Scientist: The binder covers a strand, an adjoining loop and nearby helices of an archaeal reverse transcriptase-like protein.

The target is: MKIWVDGAGALLEGQKAKSCVVFEDGDVKVTRYDRGTNNEMEYTALLQALSDPRGDSATIYTDSQLLVGQLTKGWKVRAGNLRPLNERAKALLDERKATLIWIPREENRAGKVLEKDK

The starting minibinder, 69 residues long, is: QLLSDEEIDKAIKQFIKETKKAKKSGADGVLFPVDVSSSSAFFVFVVNLSNVKKYFRMLLDFLKARRKR

Structure prediction before any mutation:
């Protein structure tokens, strides 16, 4: 199963943070949260994909250099708020035997969904 | 590593508080961290508010597995 993930932090006070998961079968999930940074929401979208039954052995696409760096290239996780998210994502990637792949922003189906979501 | 009854009760109360607050504000979900500071294990639940009962059960199963006897 191919899955696209994207996150958007709250840019303005009063706006919701968002996570988006797009499944190859056409299912689209947008979830809104009271708070969260861009990087927290990128991790959140990945965790949602990995927790879905369709996440088993999935190929998961992200335009986040941070996710790919911290999860597949050994980049250090210095932010305390990201550490629990990183540890959970590592565990789920291994458990589900999923693959995380970086793609350019313009190729990310989940990013296009979030750009249109108002 | 193992949780006392007080730590379990606190986690349950916080889950209820956070999910109620998020529903009232119109959110769809809650990022709910469970910090087990006596071990190096952090757990984060992405709670979908459309099915709070499912995620509450998942929290209870997590806490039960780590309960002191």

Colleague: All structures and binding effects here are calculated, and would need confirming by experiment. Each variant alters the best binder so far, the incumbent, and is compared with it.

Scientist: What about lysine 21 to glutamate with alanine 27 to glutamine?

Colleague: Lys21, in the binder's first helix, lies near the target's similarly charged Arg35, and Ala27, in the following loop, rests against target Tyr33. Predicted affinity falls sharply, with no reliable binding arrangement. Glutamine may crowd the loop, though neither substitution is isolated.

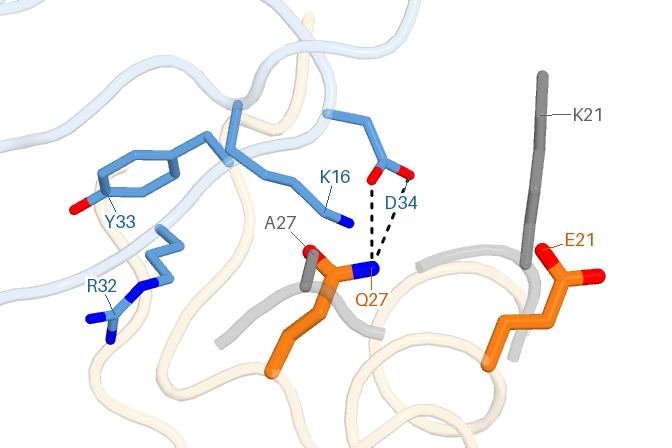
Alanine 27 to glutamine and lysine 21 to glutamate, with old side chains gray, new ones orange, and target residues including Tyr33 blue. These views use one predicted model apiece and draw its polar contacts as dashes; the text follows the consensus of the predictions, so the two can differ.

Scientist: And proline 33 to isoleucine with alanine 41 to arginine?

Colleague: Neither Pro33, in the binder's first strand, nor its loop residue Ala41 consistently touches the target. A large predicted gain makes this the incumbent. Ile33 meets target Pro84, while Arg41 finds no lasting partner. Binder Glu18 loses its salt bridge to target Arg35, and binder Val44 leaves target Leu85. Isoleucine plausibly adds hydrophobic contact and suits a strand better than proline, but arginine may contribute too.

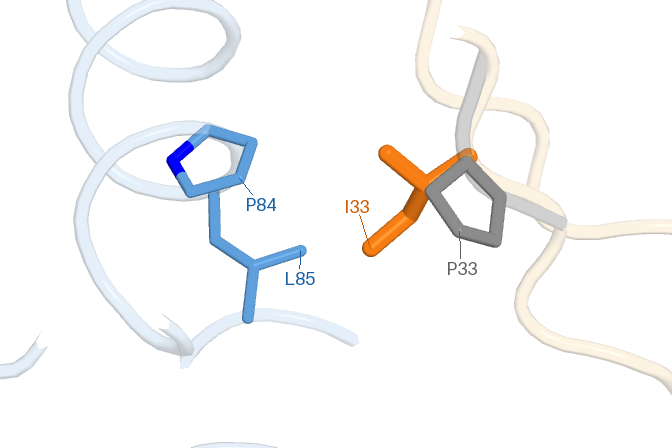
Proline 33 to isoleucine, with target Pro84 and Leu85.

Scientist: Alanine 27 to proline and valine 30 to alanine?

Colleague: Both original residues touch target Tyr33, the valine only faintly. The predicted loss is large, and the binder's placement becomes uncertain. Proline could distort the loop, or alanine could weaken the first strand.

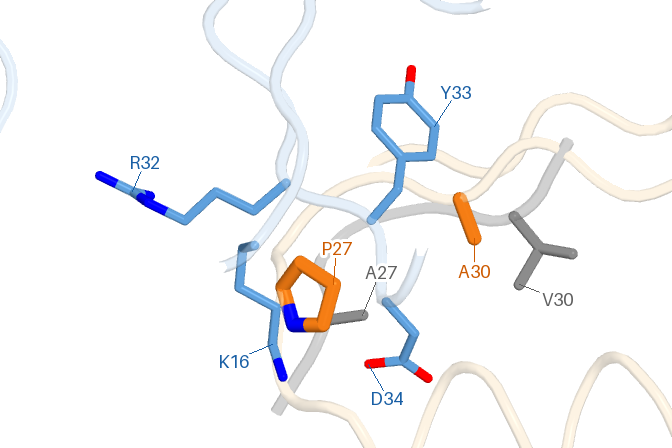
Alanine 27 to proline and valine 30 to alanine, overlaid on the incumbent's pose near target Tyr33.

Scientist: Take lysine 21 to methionine, serine 25 to threonine, alanine 27 to tryptophan and valine 44 to isoleucine.

Colleague: Lys21 grazes target Asp34. Ser25, in the same helix, hydrogen-bonds to Asp34 and, through its backbone, to target Lys16. Val44, in the second strand, meets target Pro84 and Arg88. Predicted affinity falls steeply, and no dependable complex emerges. Tryptophan's bulk is one possible cause.

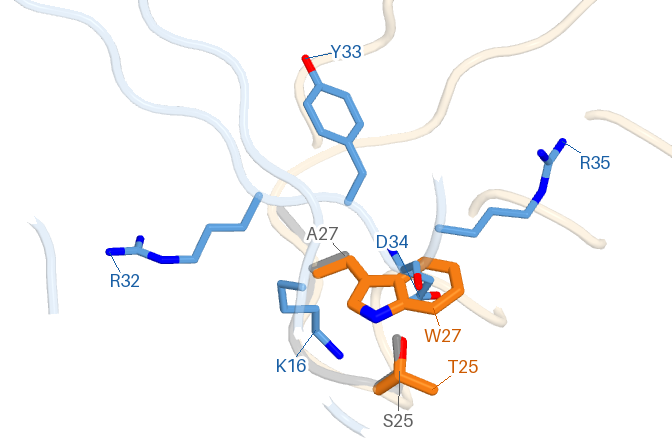
Alanine 27 to tryptophan and serine 25 to threonine, overlaid on the incumbent's pose near target Tyr33 and Asp34.

Scientist: What of serine 25 to asparagine, aspartate 28 to arginine, serine 40 to methionine and phenylalanine 42 to tryptophan?

Colleague: Ser25 makes those same bonds. In the binder's loops, Asp28 touches target Thr31 and holds target Arg32 by hydrogen bonds and a salt bridge, Ser40 brushes target Glu87, and Phe42 covers target Pro84. There is a large predicted loss, without a trustworthy arrangement. Reversing the charge beside Arg32 may be responsible.

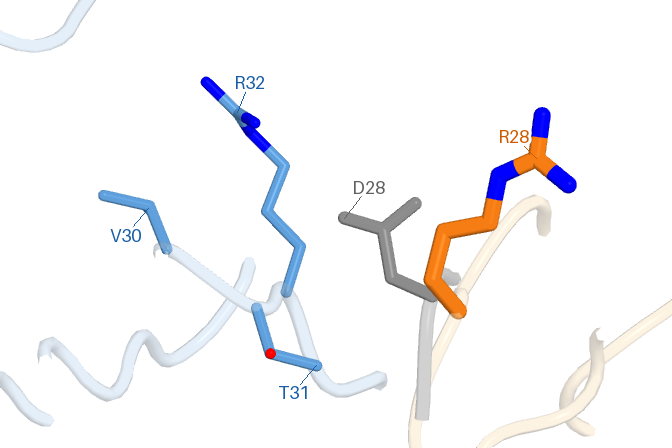
Aspartate 28 to arginine, with target Thr31 and Arg32.

Scientist: Serine 25 to asparagine with serine 40 to arginine?

Colleague: The first serine bonds to target Lys16 and Asp34, and the second skims target Glu87. Predicted affinity is about unchanged, so the incumbent stays. Asn25 keeps both bonds and also nestles against Asp34, while Arg40 has no consistent partner. Asparagine seems to fill serine's polar role.

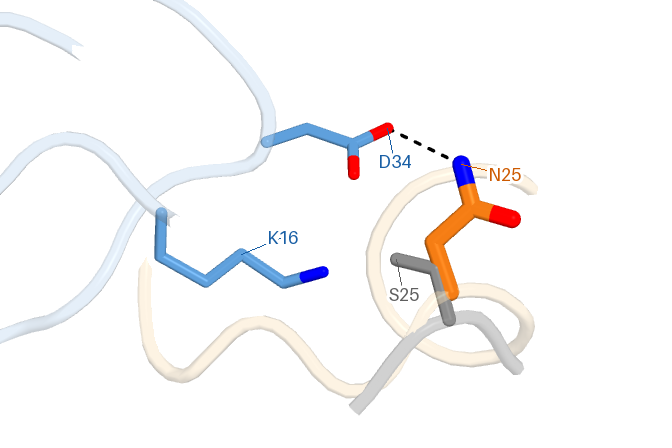
Serine 25 to asparagine, with target Lys16 and Asp34.

Scientist: How about serine 25 to asparagine, serine 40 to glycine, valine 46 to leucine and asparagine 48 to aspartate?

Colleague: The serines start as before. In the second strand, Val46 sits against target Tyr33, Thr44, Leu47 and Gln48, while Asn48 lacks a regular contact. Predicted affinity holds roughly level, and nothing carries forward. Asn25 repeats its contacts, and Gly40 and Asp48 make none consistently. Leu46 keeps only Leu47 and Gln48, but binder Val44 regains target Leu85, perhaps compensating.

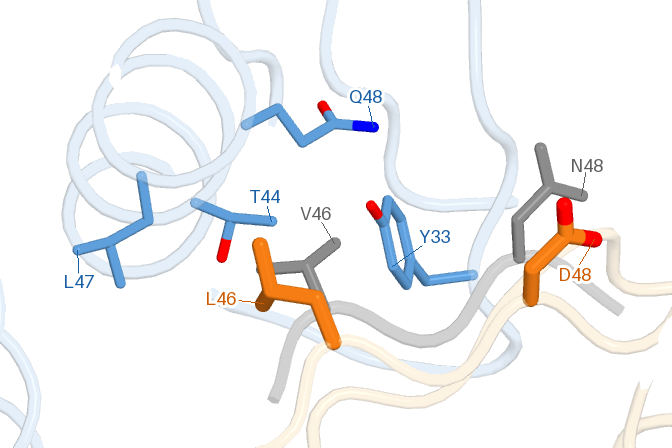
Valine 46 to leucine and asparagine 48 to aspartate, with target Leu47 and Gln48.

Scientist: Alanine 27 to threonine and valine 46 to phenylalanine?

Colleague: Both originals lean on target Tyr33. Predicted affinity falls a long way, leaving no convincing placement. Two larger side chains probably overcrowd that tyrosine.

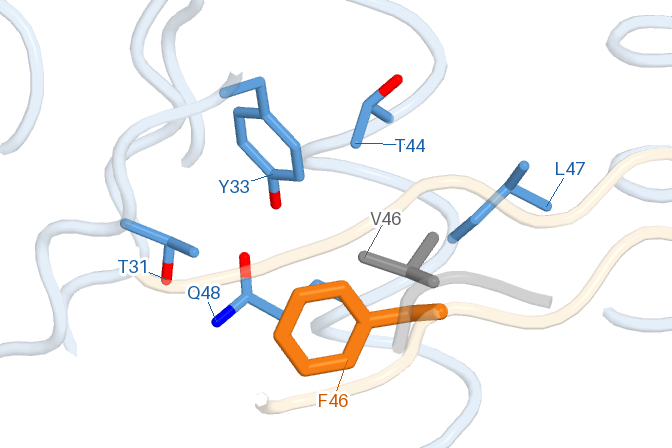
Valine 46 to phenylalanine, with target Tyr33, Thr44 and Gln48.

Scientist: And alanine 22 to arginine with glycine 29 to tryptophan?

Colleague: Helical Ala22 just reaches target Asp34, and Gly29, in the first strand, pairs backbone to backbone with target Arg32. A heavy predicted loss follows, with the complex unresolved. Tryptophan may force the strands apart.

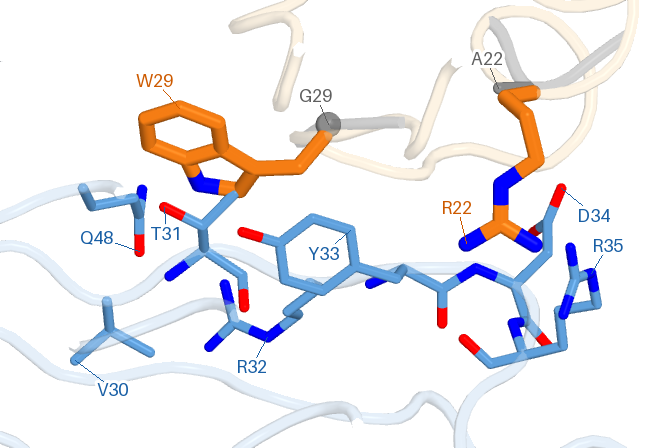
Glycine 29 to tryptophan and alanine 22 to arginine, overlaid on the incumbent's pose near target Arg32 and Asp34.

Scientist: Glycine 29 to asparagine and phenylalanine 42 to alanine?

Colleague: Gly29 bonds to target Arg32, and Phe42 covers target Pro84. Predicted affinity falls sharply, with no reliable pose. Even asparagine may be too big here, although removing the aromatic ring could also explain it.

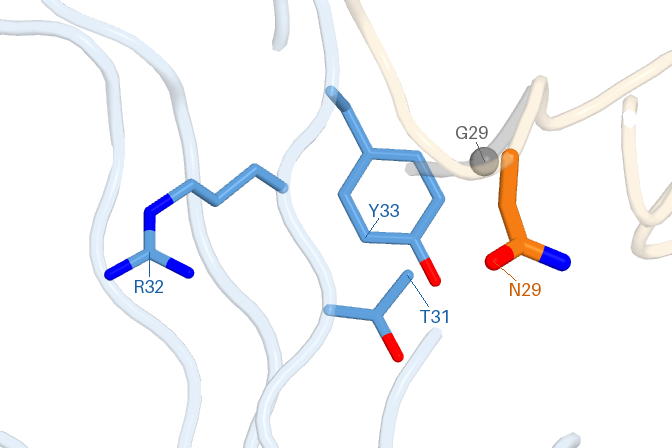
Glycine 29 to asparagine, with target Thr31, Arg32 and Tyr33.

Scientist: Consider lysine 21 to arginine, serine 25 to asparagine, phenylalanine 42 to tyrosine and phenylalanine 56 to arginine.

Colleague: Lys21 grazes target Asp34, Ser25 bonds to target Lys16 and Asp34, and Phe42 meets target Pro84. Phe56, in the second helix, has no persistent target contact. Predicted affinity rises, and this becomes the incumbent. Arg21 forms a salt bridge with Asp34 and lies against target Arg35 despite their like charges. Asn25 keeps both bonds and adds packing against Asp34, Tyr42 spans target Pro84 and Glu87, and Arg56 remains unengaged. Since earlier asparagine variants bring no predicted gain, the salt bridge or tyrosine seems a likelier contributor, though neither is isolated.

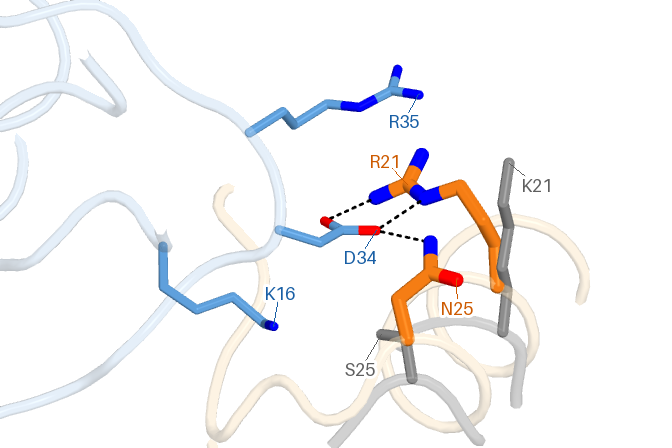
Serine 25 to asparagine and lysine 21 to arginine, with target Lys16, Asp34 and Arg35.

Scientist: Valine 30 to arginine, leucine 31 to tyrosine, isoleucine 33 to valine and tyrosine 42 to phenylalanine?

Colleague: Binder Val30 skims target Tyr33, Leu31 meets target Leu85, and Ile33 and Tyr42 share target Pro84. The predicted loss is large. Arg30 approaches target Arg35, while Tyr31 keeps Leu85, touches target Met41 and hydrogen-bonds to target Glu40. Val33 and Phe42 preserve their positions' contacts, but binder Asn25 loses its packing against target Asp34. Repulsion between the arginines may outweigh the added contacts.

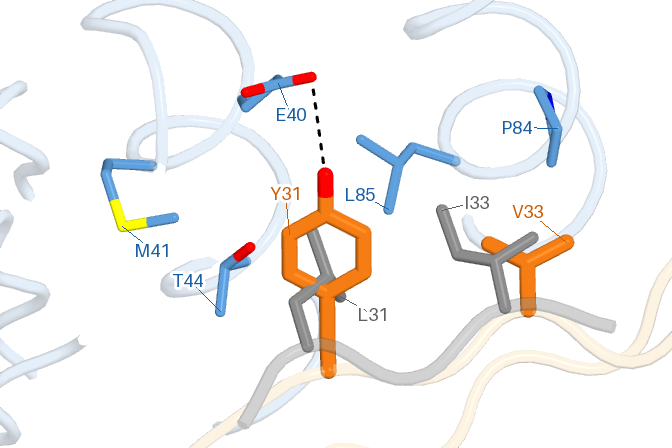
Leucine 31 to tyrosine and isoleucine 33 to valine, with target Glu40, Met41, Pro84 and Leu85.

Scientist: What about asparagine 25 to arginine, alanine 27 to glutamine, aspartate 28 to glutamate and arginine 41 to asparagine?

Colleague: Asn25 bonds to target Lys16 and Asp34, Ala27 touches target Tyr33 and Asp34, Asp28 bonds to target Arg32, and Arg41 sits near target Arg88. Predicted affinity falls steeply, with no credible placement. Longer side chains may not fit this close approach.

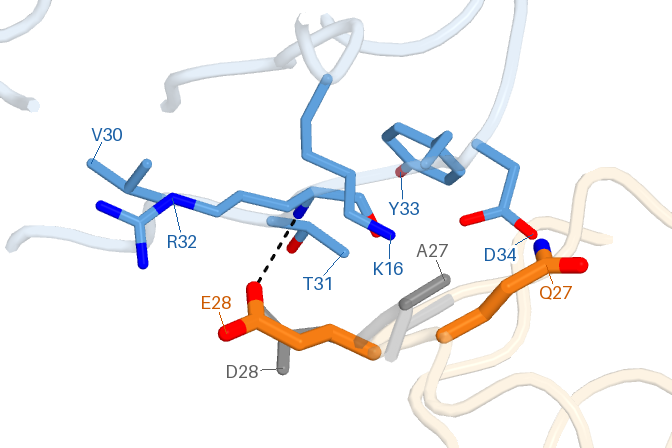
Aspartate 28 to glutamate and alanine 27 to glutamine, with target Arg32, Tyr33 and Asp34.

Scientist: Isoleucine 16 to aspartate and valine 36 to alanine?

Colleague: Neither helical Ile16 nor loop residue Val36 regularly contacts the target. Predicted affinity hardly moves, and the incumbent remains. The replacements are equally unengaged, which probably explains it.

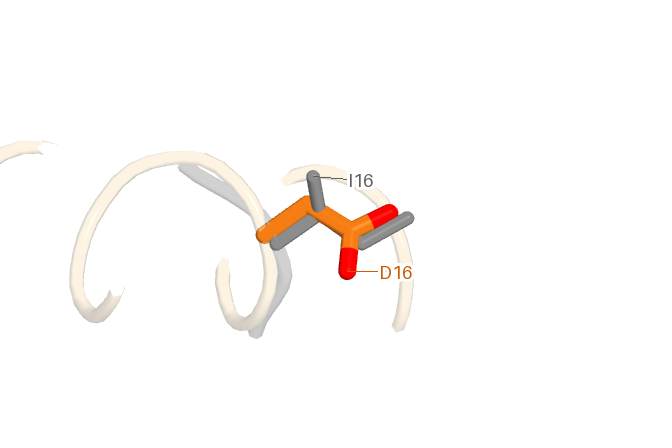
Isoleucine 16 to aspartate, with no target residue near enough to draw.

Scientist: And glycine 26 to arginine, serine 40 to isoleucine, arginine 41 to glutamine and tyrosine 42 to leucine?

Colleague: All sit in loops. Gly26 brushes target Lys16, Ser40 skims target Glu87, Arg41 neighbors target Arg88, and Tyr42 covers target Pro84 and Glu87. The result is a predicted loss. Arg26 still only brushes Lys16, Ile40 and Gln41 lack lasting partners, and Leu42 keeps just Pro84. Losing the ring's reach may cost more than easing repulsion saves.

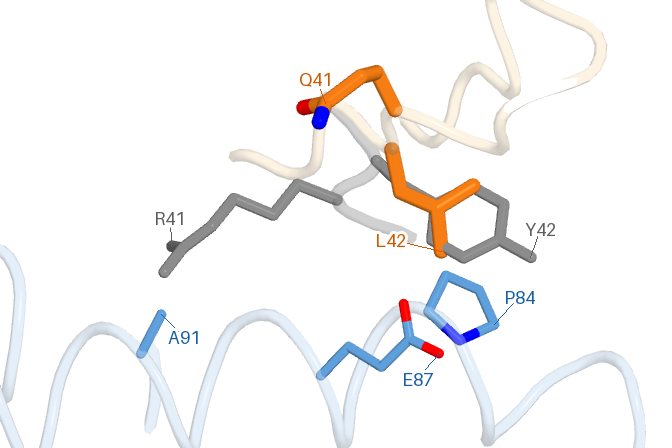
Tyrosine 42 to leucine and arginine 41 to glutamine, with target Pro84 and Glu87.

Scientist: Threonine 19 to valine with valine 46 to leucine?

Colleague: Helical Thr19 has no stable target contact, while Val46 meets target Tyr33, Thr44 and Gln48. Predicted affinity falls. Val19 gains no contact, and Leu46 trades Tyr33 and Thr44 for target Leu47. Leucine may fit less well, but it also appears in a neutral variant, so contacts alone don't settle the cause.

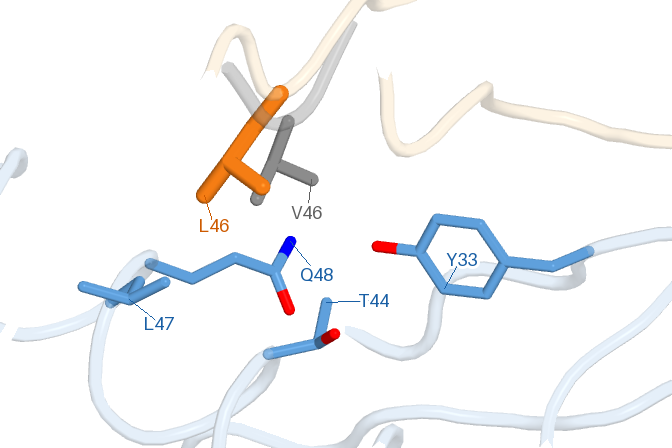
Valine 46 to leucine, with target Tyr33, Thr44, Leu47 and Gln48.

Scientist: Which design is best overall?

Colleague: The incumbent carrying Arg21, Asn25, Ile33, Arg41, Tyr42 and Arg56, with a confidently modelled interface and a large predicted gain over the start.

Its sequence is: QLLSDEEIDKAIKQFIKETKRAKKNGADGVLFIVDVSSSSRYFVFVVNLSNVKKYRRMLLDFLKARRKR

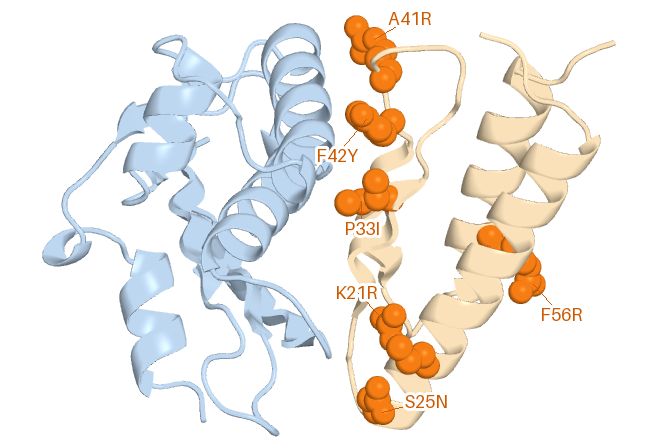
The final complex, with the target pale blue, the binder pale orange, and side chains differing from the start as orange spheres.

Scientist: What does this target want from a binder?

Colleague: The predictions favor small Ala27, hydrogen-bonding Asp28 and side-chain-free Gly29 against the target's Arg32 and Tyr33. They favor positive Arg21 and compact, polar Asn25 facing target Asp34. Hydrophobic Leu31, Ile33 and Val44, with an aromatic at binder position 42, cover the target helix around Pro84 and Leu85, while modestly sized Val46 fits against target Tyr33, Thr44 and Gln48. They disfavor enlarging binder positions 27 and 29, or placing arginine at 28 or 30 near the target's own arginines. Because the substitutions come in groups, each preference remains an inference.